User: The target is a bacterial transcriptional regulator of the MarR family.

Target sequence: MNKNVDAALHAVFEANRILRDAGEHLAAAAGQTHSRRMILQAAGEGATVPDIARRLGLQRQSVQRVADELVHEGLARYEDNPQHRRSQLLVVTKAGDAALAVIHRAHAKWVDDIEAAVGPLDWAALRAGLERITRAVRDQDAPVSVTSRRSERDAHGASRK

Starting minibinder sequence: MVTEEDKERLLKLIEKYKKLAPTVNYDYAIEAIKKGGDKKELEKLVEAYGIVAELAHKREEKKKKKQ

This is the structural model for those sequences.
Amino acid sequence: MNKNVDAALHAVFEANRILRDAGEHLAAAAGQTHSRRMILQAAGEGATVPDIARRLGLQRQSVQRVADELVHEGLARYEDNPQHRRSQLLVVTKAGDAALAVIHRAHAKWVDDIEAAVGPLDWAALRAGLERITRAVRDQDAPVSVTSRRSERDAHGASRK
Amino acid sequence: MVTEEDKERLLKLIEKYKKLAPTVNYDYAIEAIKKGGDKKELEKLVEAYGIVAELAHKREEKKKKKQ
């Protein structure tokens, strides 16, 4: 076993836990949760609940419940979908945009503080390395050396959940 | 282009919002105003905090009536 690889993978898990907690704290500054922020961001100028659920890898019912809460609180609204009359678009309101703006400003300061505290680091190389690890792990669920991994892994993961 | 008078006005607005909705975190806005810079960008930032403060206030009012 390569001990440096093992240690790096453990560090990723610890970093994920710590960074996720920080993300919840940042969203809370504007009275939001991480999931509400993600759904508002995904909705943008208009998206259906099924599309948002697909993009975020979340259950449609869970996204629908949060969307209804956002609409009730005035952070979003439903609009008729010009392409599909029987579906509605979730659209962010001015209040929703303001909430996102507050969170994004706090997030930007937090990112700058991290960069200053860490010092010189090749962030692009770090991101690329993490993406390579993620791809390799997803490919382990693919059947026998198949390069069409994403579609098979998405279908496999969805059926198991 | 923000003047010292602009900074004082914007900080007074933040103090009003803090009284209206104390659960919102205003530290970044206060830092940005004190640092200065483009007037329109700072006014836009403070406007966003005002909208968030009013939303948080309405949420707290609904909780009180539900109790």

All structures and outcomes here are computed predictions, with no experimental confirmation.

Does the binder edit p.Ala48Val strengthen predicted binding to the target?

Expert: No, predicted binding gets weaker. Ala48, in the binder's third helix, rests against target Ala98, whereas the valine variant has no reliable placement on the target. The helices probably approach too closely here for a branched side chain.

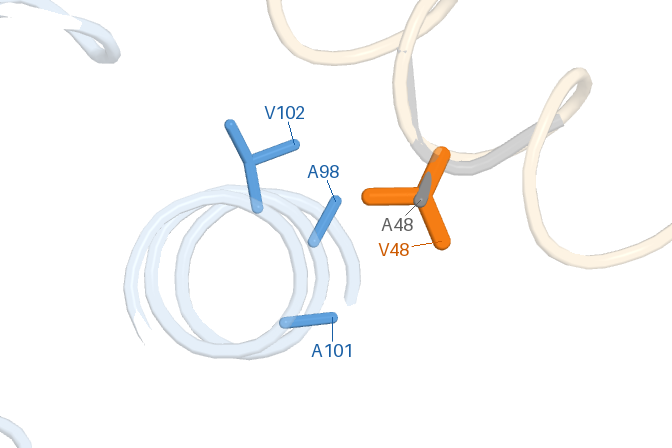
Binder edit p.Ala48Val overlaid on the parent pose, with the old side chain gray, the new one orange, and target Ala98, Ala101 and Val102 blue. Only one of the repeated predictions is pictured each time, with dashes for its possible hydrogen bonds; some don't hold up in repeat predictions, and the text doesn't count them.

User: How does p.Tyr49Pro alter the interaction?

Expert: The modelled interaction is diminished. Binder Tyr49 lies against target Val102, and with proline the binding arrangement becomes uncertain. Proline removes the aromatic ring and tends to disrupt helices, and either effect could contribute.

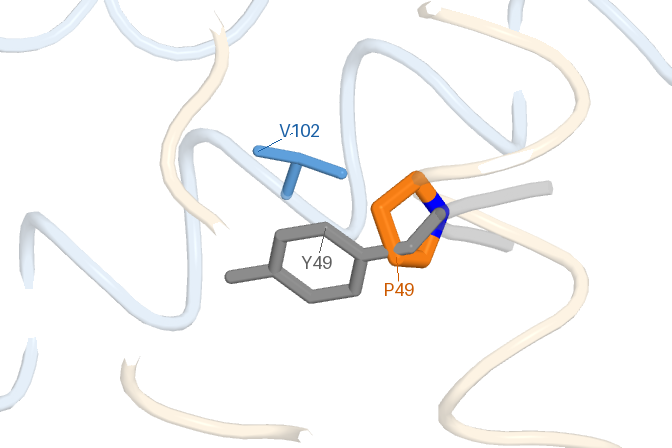
Binder edit p.Tyr49Pro beside target Val102.

User: Does the p.Tyr49Val variant outperform the parent sequence?

Expert: No, it is predicted to underperform. Valine is hydrophobic and retains the backbone NH that proline lacks, yet no dependable complex emerges. This suggests that binder position 49 needs a larger side chain to reach target Val102.

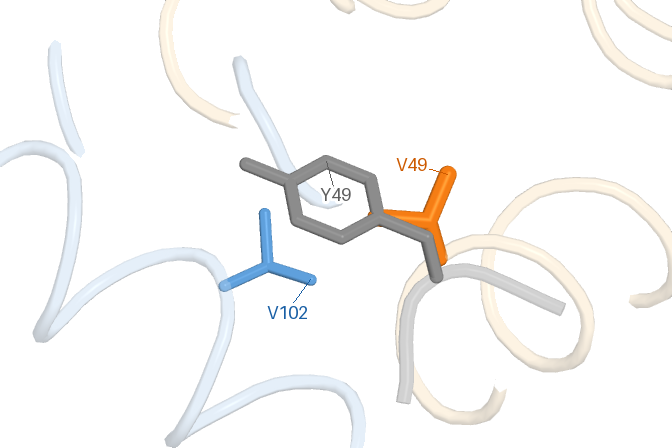
Binder edit p.Tyr49Val beside target Val102.

User: How does p.Glu61Lys fare against the parent sequence?

Expert: It fares about equally in the prediction and is not kept. Neither side chain makes a consistent target contact from this third-helix position, which may be why reversing the charge matters little. Elsewhere, binder Asn25 loses its backbone hydrogen bond to target Ala29 at no evident cost.

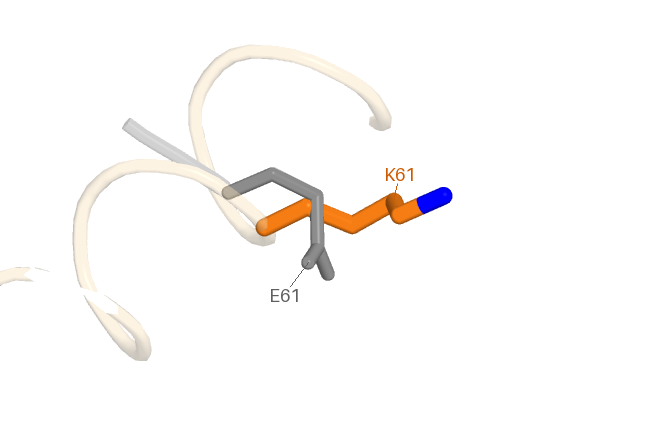
Binder edit p.Glu61Lys, with no target residue near enough to be drawn.

User: Does p.Val52Thr strengthen binding?

Expert: No, binding is expected to weaken. Binder Val52 nestles among target Ala30, Ala98, Ala99 and Val102, while the threonine variant cannot be placed with confidence. Threonine has nearly the same shape, so the likely problem is burying its hydroxyl in a nonpolar patch.

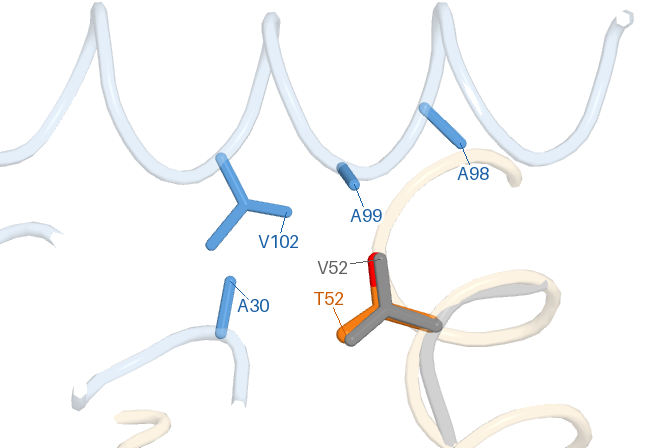
Binder edit p.Val52Thr overlaid on the parent pose, with target Ala30, Ala98, Ala99 and Val102.

User: State how p.Arg59Glu alters the interaction.

Expert: The predicted interaction is diminished. Binder Arg59, in the third helix, forms a salt bridge with target Glu73 despite lying near the positive target Arg36. Glutamate leaves no well-defined complex, plausibly because repulsion from Glu73 outweighs any attraction to Arg36.

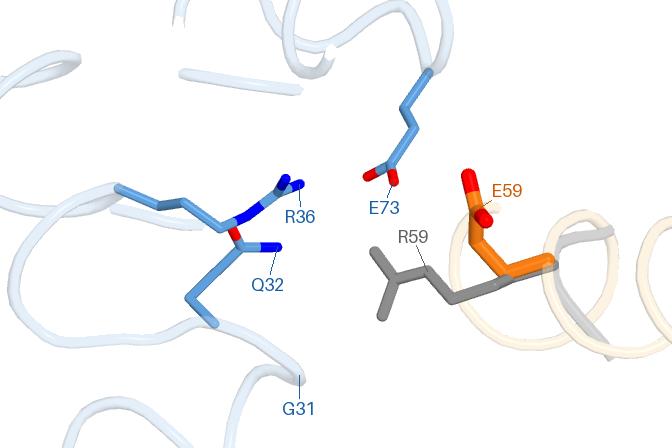
Binder edit p.Arg59Glu overlaid on the parent pose, with target Gly31, Gln32, Arg36 and Glu73.

User: Is it correct to say that p.Glu47Leu outperforms the parent sequence?

Expert: No, it underperforms in the prediction. Binder Glu47 pairs with target Lys94 in a salt bridge that leucine cannot make, and the variant's position on the target is unclear. That charge pair may help align the third helix.

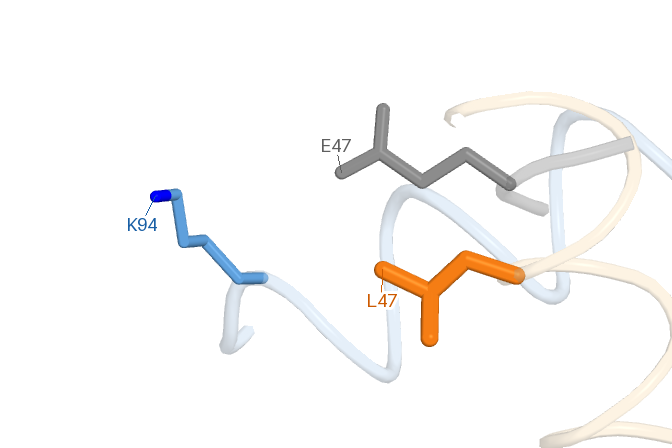
Binder edit p.Glu47Leu beside target Lys94.

User: How does a variant combining p.Glu47Gln, p.Ala48Phe and p.Val52Arg fare?

Expert: It is predicted to fare worse, with no trustworthy bound arrangement. The edits remove the charge facing target Lys94, put a large ring where alanine meets target Ala98, and bring a charge to the nonpolar patch around binder Val52. Each could hurt, but their effects cannot be separated.

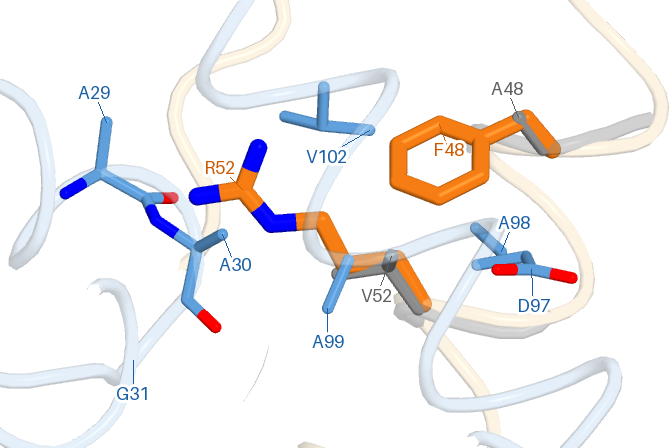
Binder edits p.Val52Arg and p.Ala48Phe overlaid on the parent pose, with target residues including Ala30, Ala98, Ala99 and Val102.

User: Does p.Ile51Trp make binding stronger?

Expert: No, computed binding gets weaker. Binder Ile51 fits against target Lys94, Ala95 and Ala98, but with tryptophan no clear binding mode appears. Its double ring may be too bulky for this stretch of target helix.

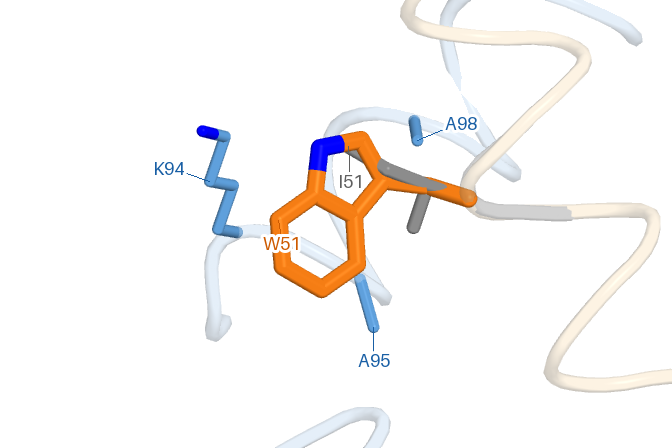
Binder edit p.Ile51Trp overlaid on the parent pose, with target Lys94, Ala95 and Ala98.

User: What does p.Val24Leu do to the interaction?

Expert: The predicted interaction is enhanced, and this variant replaces the starting design as the parent sequence. Val24, in a binder loop, only grazes target Ala29, whereas leucine settles against target Ala30, probably thanks to its longer nonpolar reach. Binder Lys62 also gains a hydrogen bond to target His72, while binder Asn25 loses its backbone bond to target Ala29.

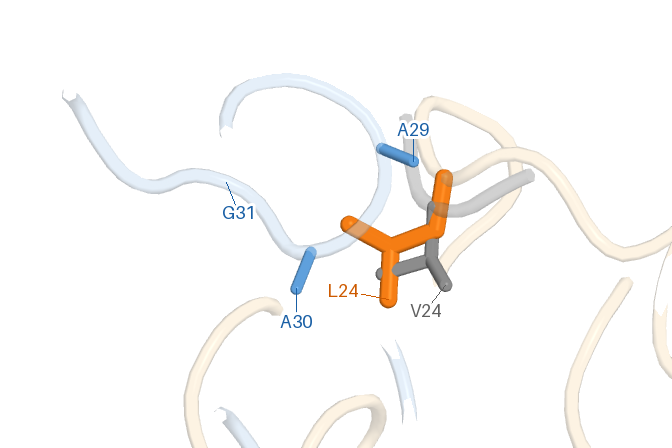
Binder edit p.Val24Leu with target Ala29, Ala30 and Gly31.

User: Does p.Tyr49Trp outperform this new parent sequence?

Expert: No, predicted performance is on par, so tyrosine stays. Tryptophan preserves the contact with target Val102 and adds one with target Arg105, without a clear benefit. Together with the proline and valine results, this suggests that either large aromatic side chain can serve here.

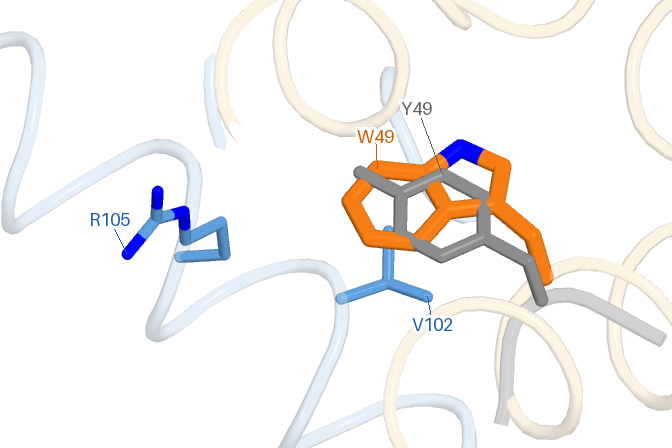
Binder edit p.Tyr49Trp with target Val102 and Arg105.

User: Briefly, how does p.Asn25Gly fare?

Expert: It fares far better in the prediction and joins the parent sequence. Binder Asn25 leans on target Ala29, whereas glycine forms a backbone-to-backbone hydrogen bond with it. Binder Leu24 and Tyr28 also close onto Ala29, although binder Val52 loses contact with target Val102 and binder Lys62 loses its bond to target His72. Asparagine makes the same backbone bond in the starting design, so the gain may come from glycine's small size and flexibility letting the loop fit more snugly.

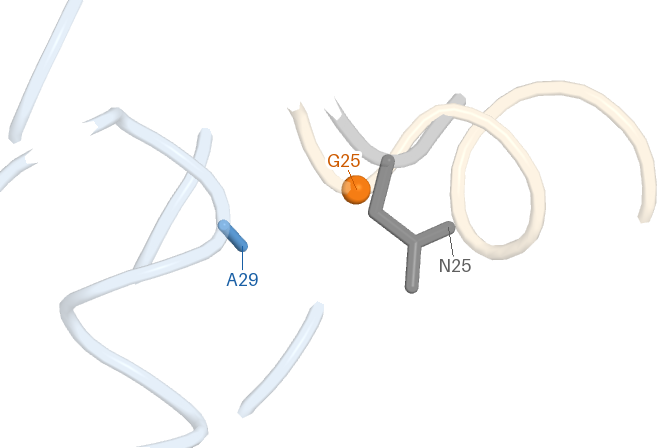
Binder edit p.Asn25Gly beside target Ala29.

User: Does p.Arg59Asp strengthen binding?

Expert: No, predicted binding gets far weaker. In the current parent sequence, binder Arg59 hydrogen-bonds to the backbone of target Gly31, still near target Arg36. Aspartate cannot donate that bond, and the variant has no reliable placement. As with glutamate, a negative charge near target Glu73 seems unfavorable.

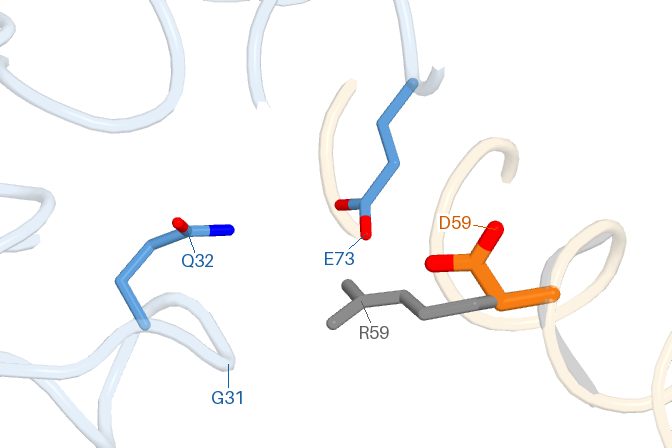
Binder edit p.Arg59Asp overlaid on the parent pose, with target Gly31, Gln32 and Glu73.

User: How do p.Lys34Glu, p.Leu55Val and p.Arg59Lys together alter the interaction?

Expert: The modelled interaction is enhanced, and all three are carried forward. Binder Lys59 trades arginine's bond to target Gly31 for close contact and a salt bridge with target Glu73, while remaining near target Arg36. In the same helix, Val55 keeps leucine's contact with target Leu75 but gives up target Ala95. Binder position 34, in the second helix, has no lasting target contact before or after. The salt bridge could contribute, but no variant isolates any of these edits.

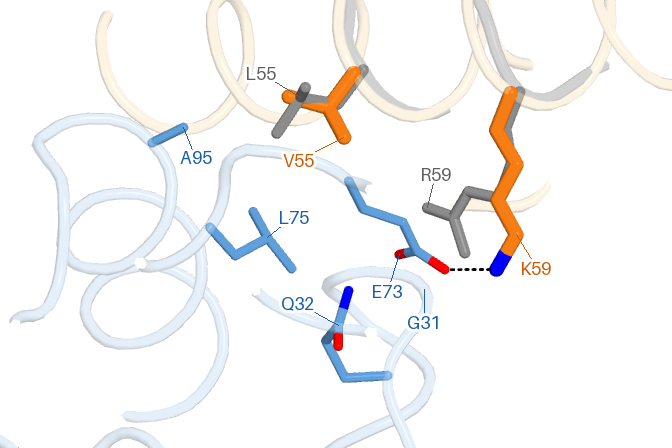
Binder edits p.Arg59Lys and p.Leu55Val with target Gly31, Gln32, Glu73, Leu75 and Ala95.

User: Does a variant with p.Thr23Ile, p.Leu45Asp and p.Ile51Asn outperform the parent sequence?

Expert: No, it is predicted to underperform by a wide margin. In the binder loop, Ile23 loses threonine's faint touch on target Ala28. In the third helix, Asp45 replaces leucine's packing against target Arg105 with a salt bridge, and Asn51 retains target Ala98 but loses Lys94 and Ala95. Lost hydrophobic packing may outweigh the new charge pair, though no single edit can be blamed.

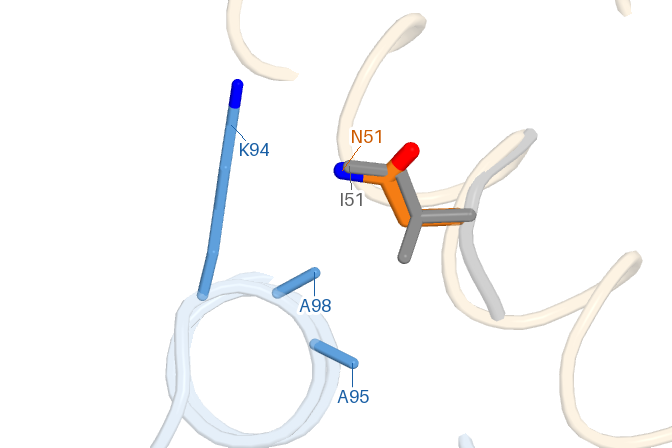
Binder edit p.Ile51Asn with target Lys94, Ala95 and Ala98.

User: How does the combination of p.Gly25Asn, p.Glu31Asp and p.Lys59Arg fare?

Expert: It fares worse in the prediction and is not kept. Binder Asn25 retains the backbone bond to target Ala29 and also rests against it. In the binder's second helix, the shorter Asp31 only brushes target Lys109, losing glutamate's salt bridge. Binder Arg59 keeps the bridge to target Glu73 and adds a bond to the backbone of target Gly31.

Elsewhere, binder Tyr28 and Ala32 lose their contacts with target Ala29 and Arg105 respectively, while binder Val52 and Lys62 regain theirs with target Val102 and His72. A looser fit of the second helix might explain the decline, but each edit's share is unknown.

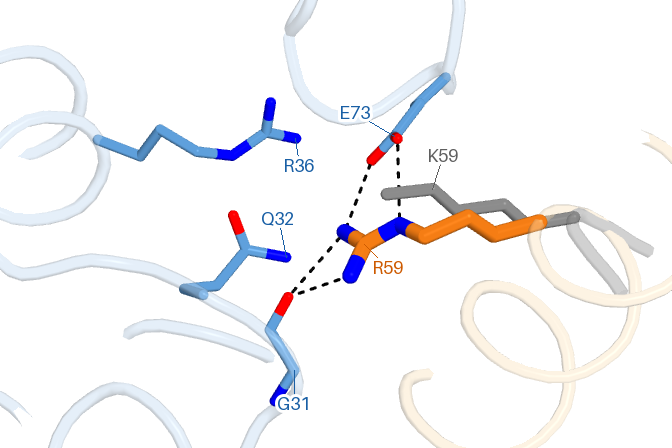
Binder edit p.Lys59Arg with target Gly31, Gln32, Arg36 and Glu73.

User: Which design is best overall?

Expert: It is the one carrying p.Val24Leu, p.Asn25Gly, p.Lys34Glu, p.Leu55Val and p.Arg59Lys. It is predicted to bind far better than the starting design, with a confidently modelled interface.

Final sequence: MVTEEDKERLLKLIEKYKKLAPTLGYDYAIEAIEKGGDKKELEKLVEAYGIVAEVAHKKEEKKKKKQ

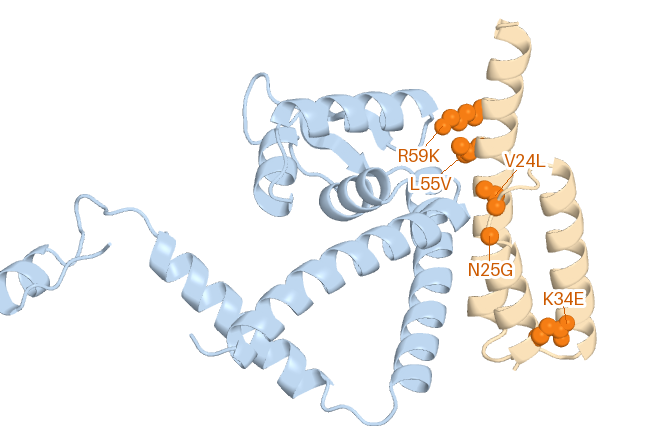
The whole final complex, with the target pale blue, the binder pale orange, and side chains that differ from the start as orange spheres.

User: What does this target want from a binder?

Expert: The predictions favor a close-fitting nonpolar face against the target helix around Ala98. On the binder, that means a small Ala48, medium aliphatic Ile51 and Val52, and an aromatic residue at 49. In the binder loop, they favor leucine at 24 and glycine at 25, against target Ala29 and Ala30. Binder Tyr28, Ala32, Leu45 and Val55 add packing, though none is examined alone.

Around this core, they favor complementary charges: binder Glu47 for target Lys94, a positive residue at binder position 59 for target Glu73 and, less certainly, binder Glu31 for target Lys109.

In the binder, they disfavor extra bulk at 48 or 51, proline or valine at 49, polarity at 52 and possibly 51, loss of the charge at 47, and acidic residues at 59.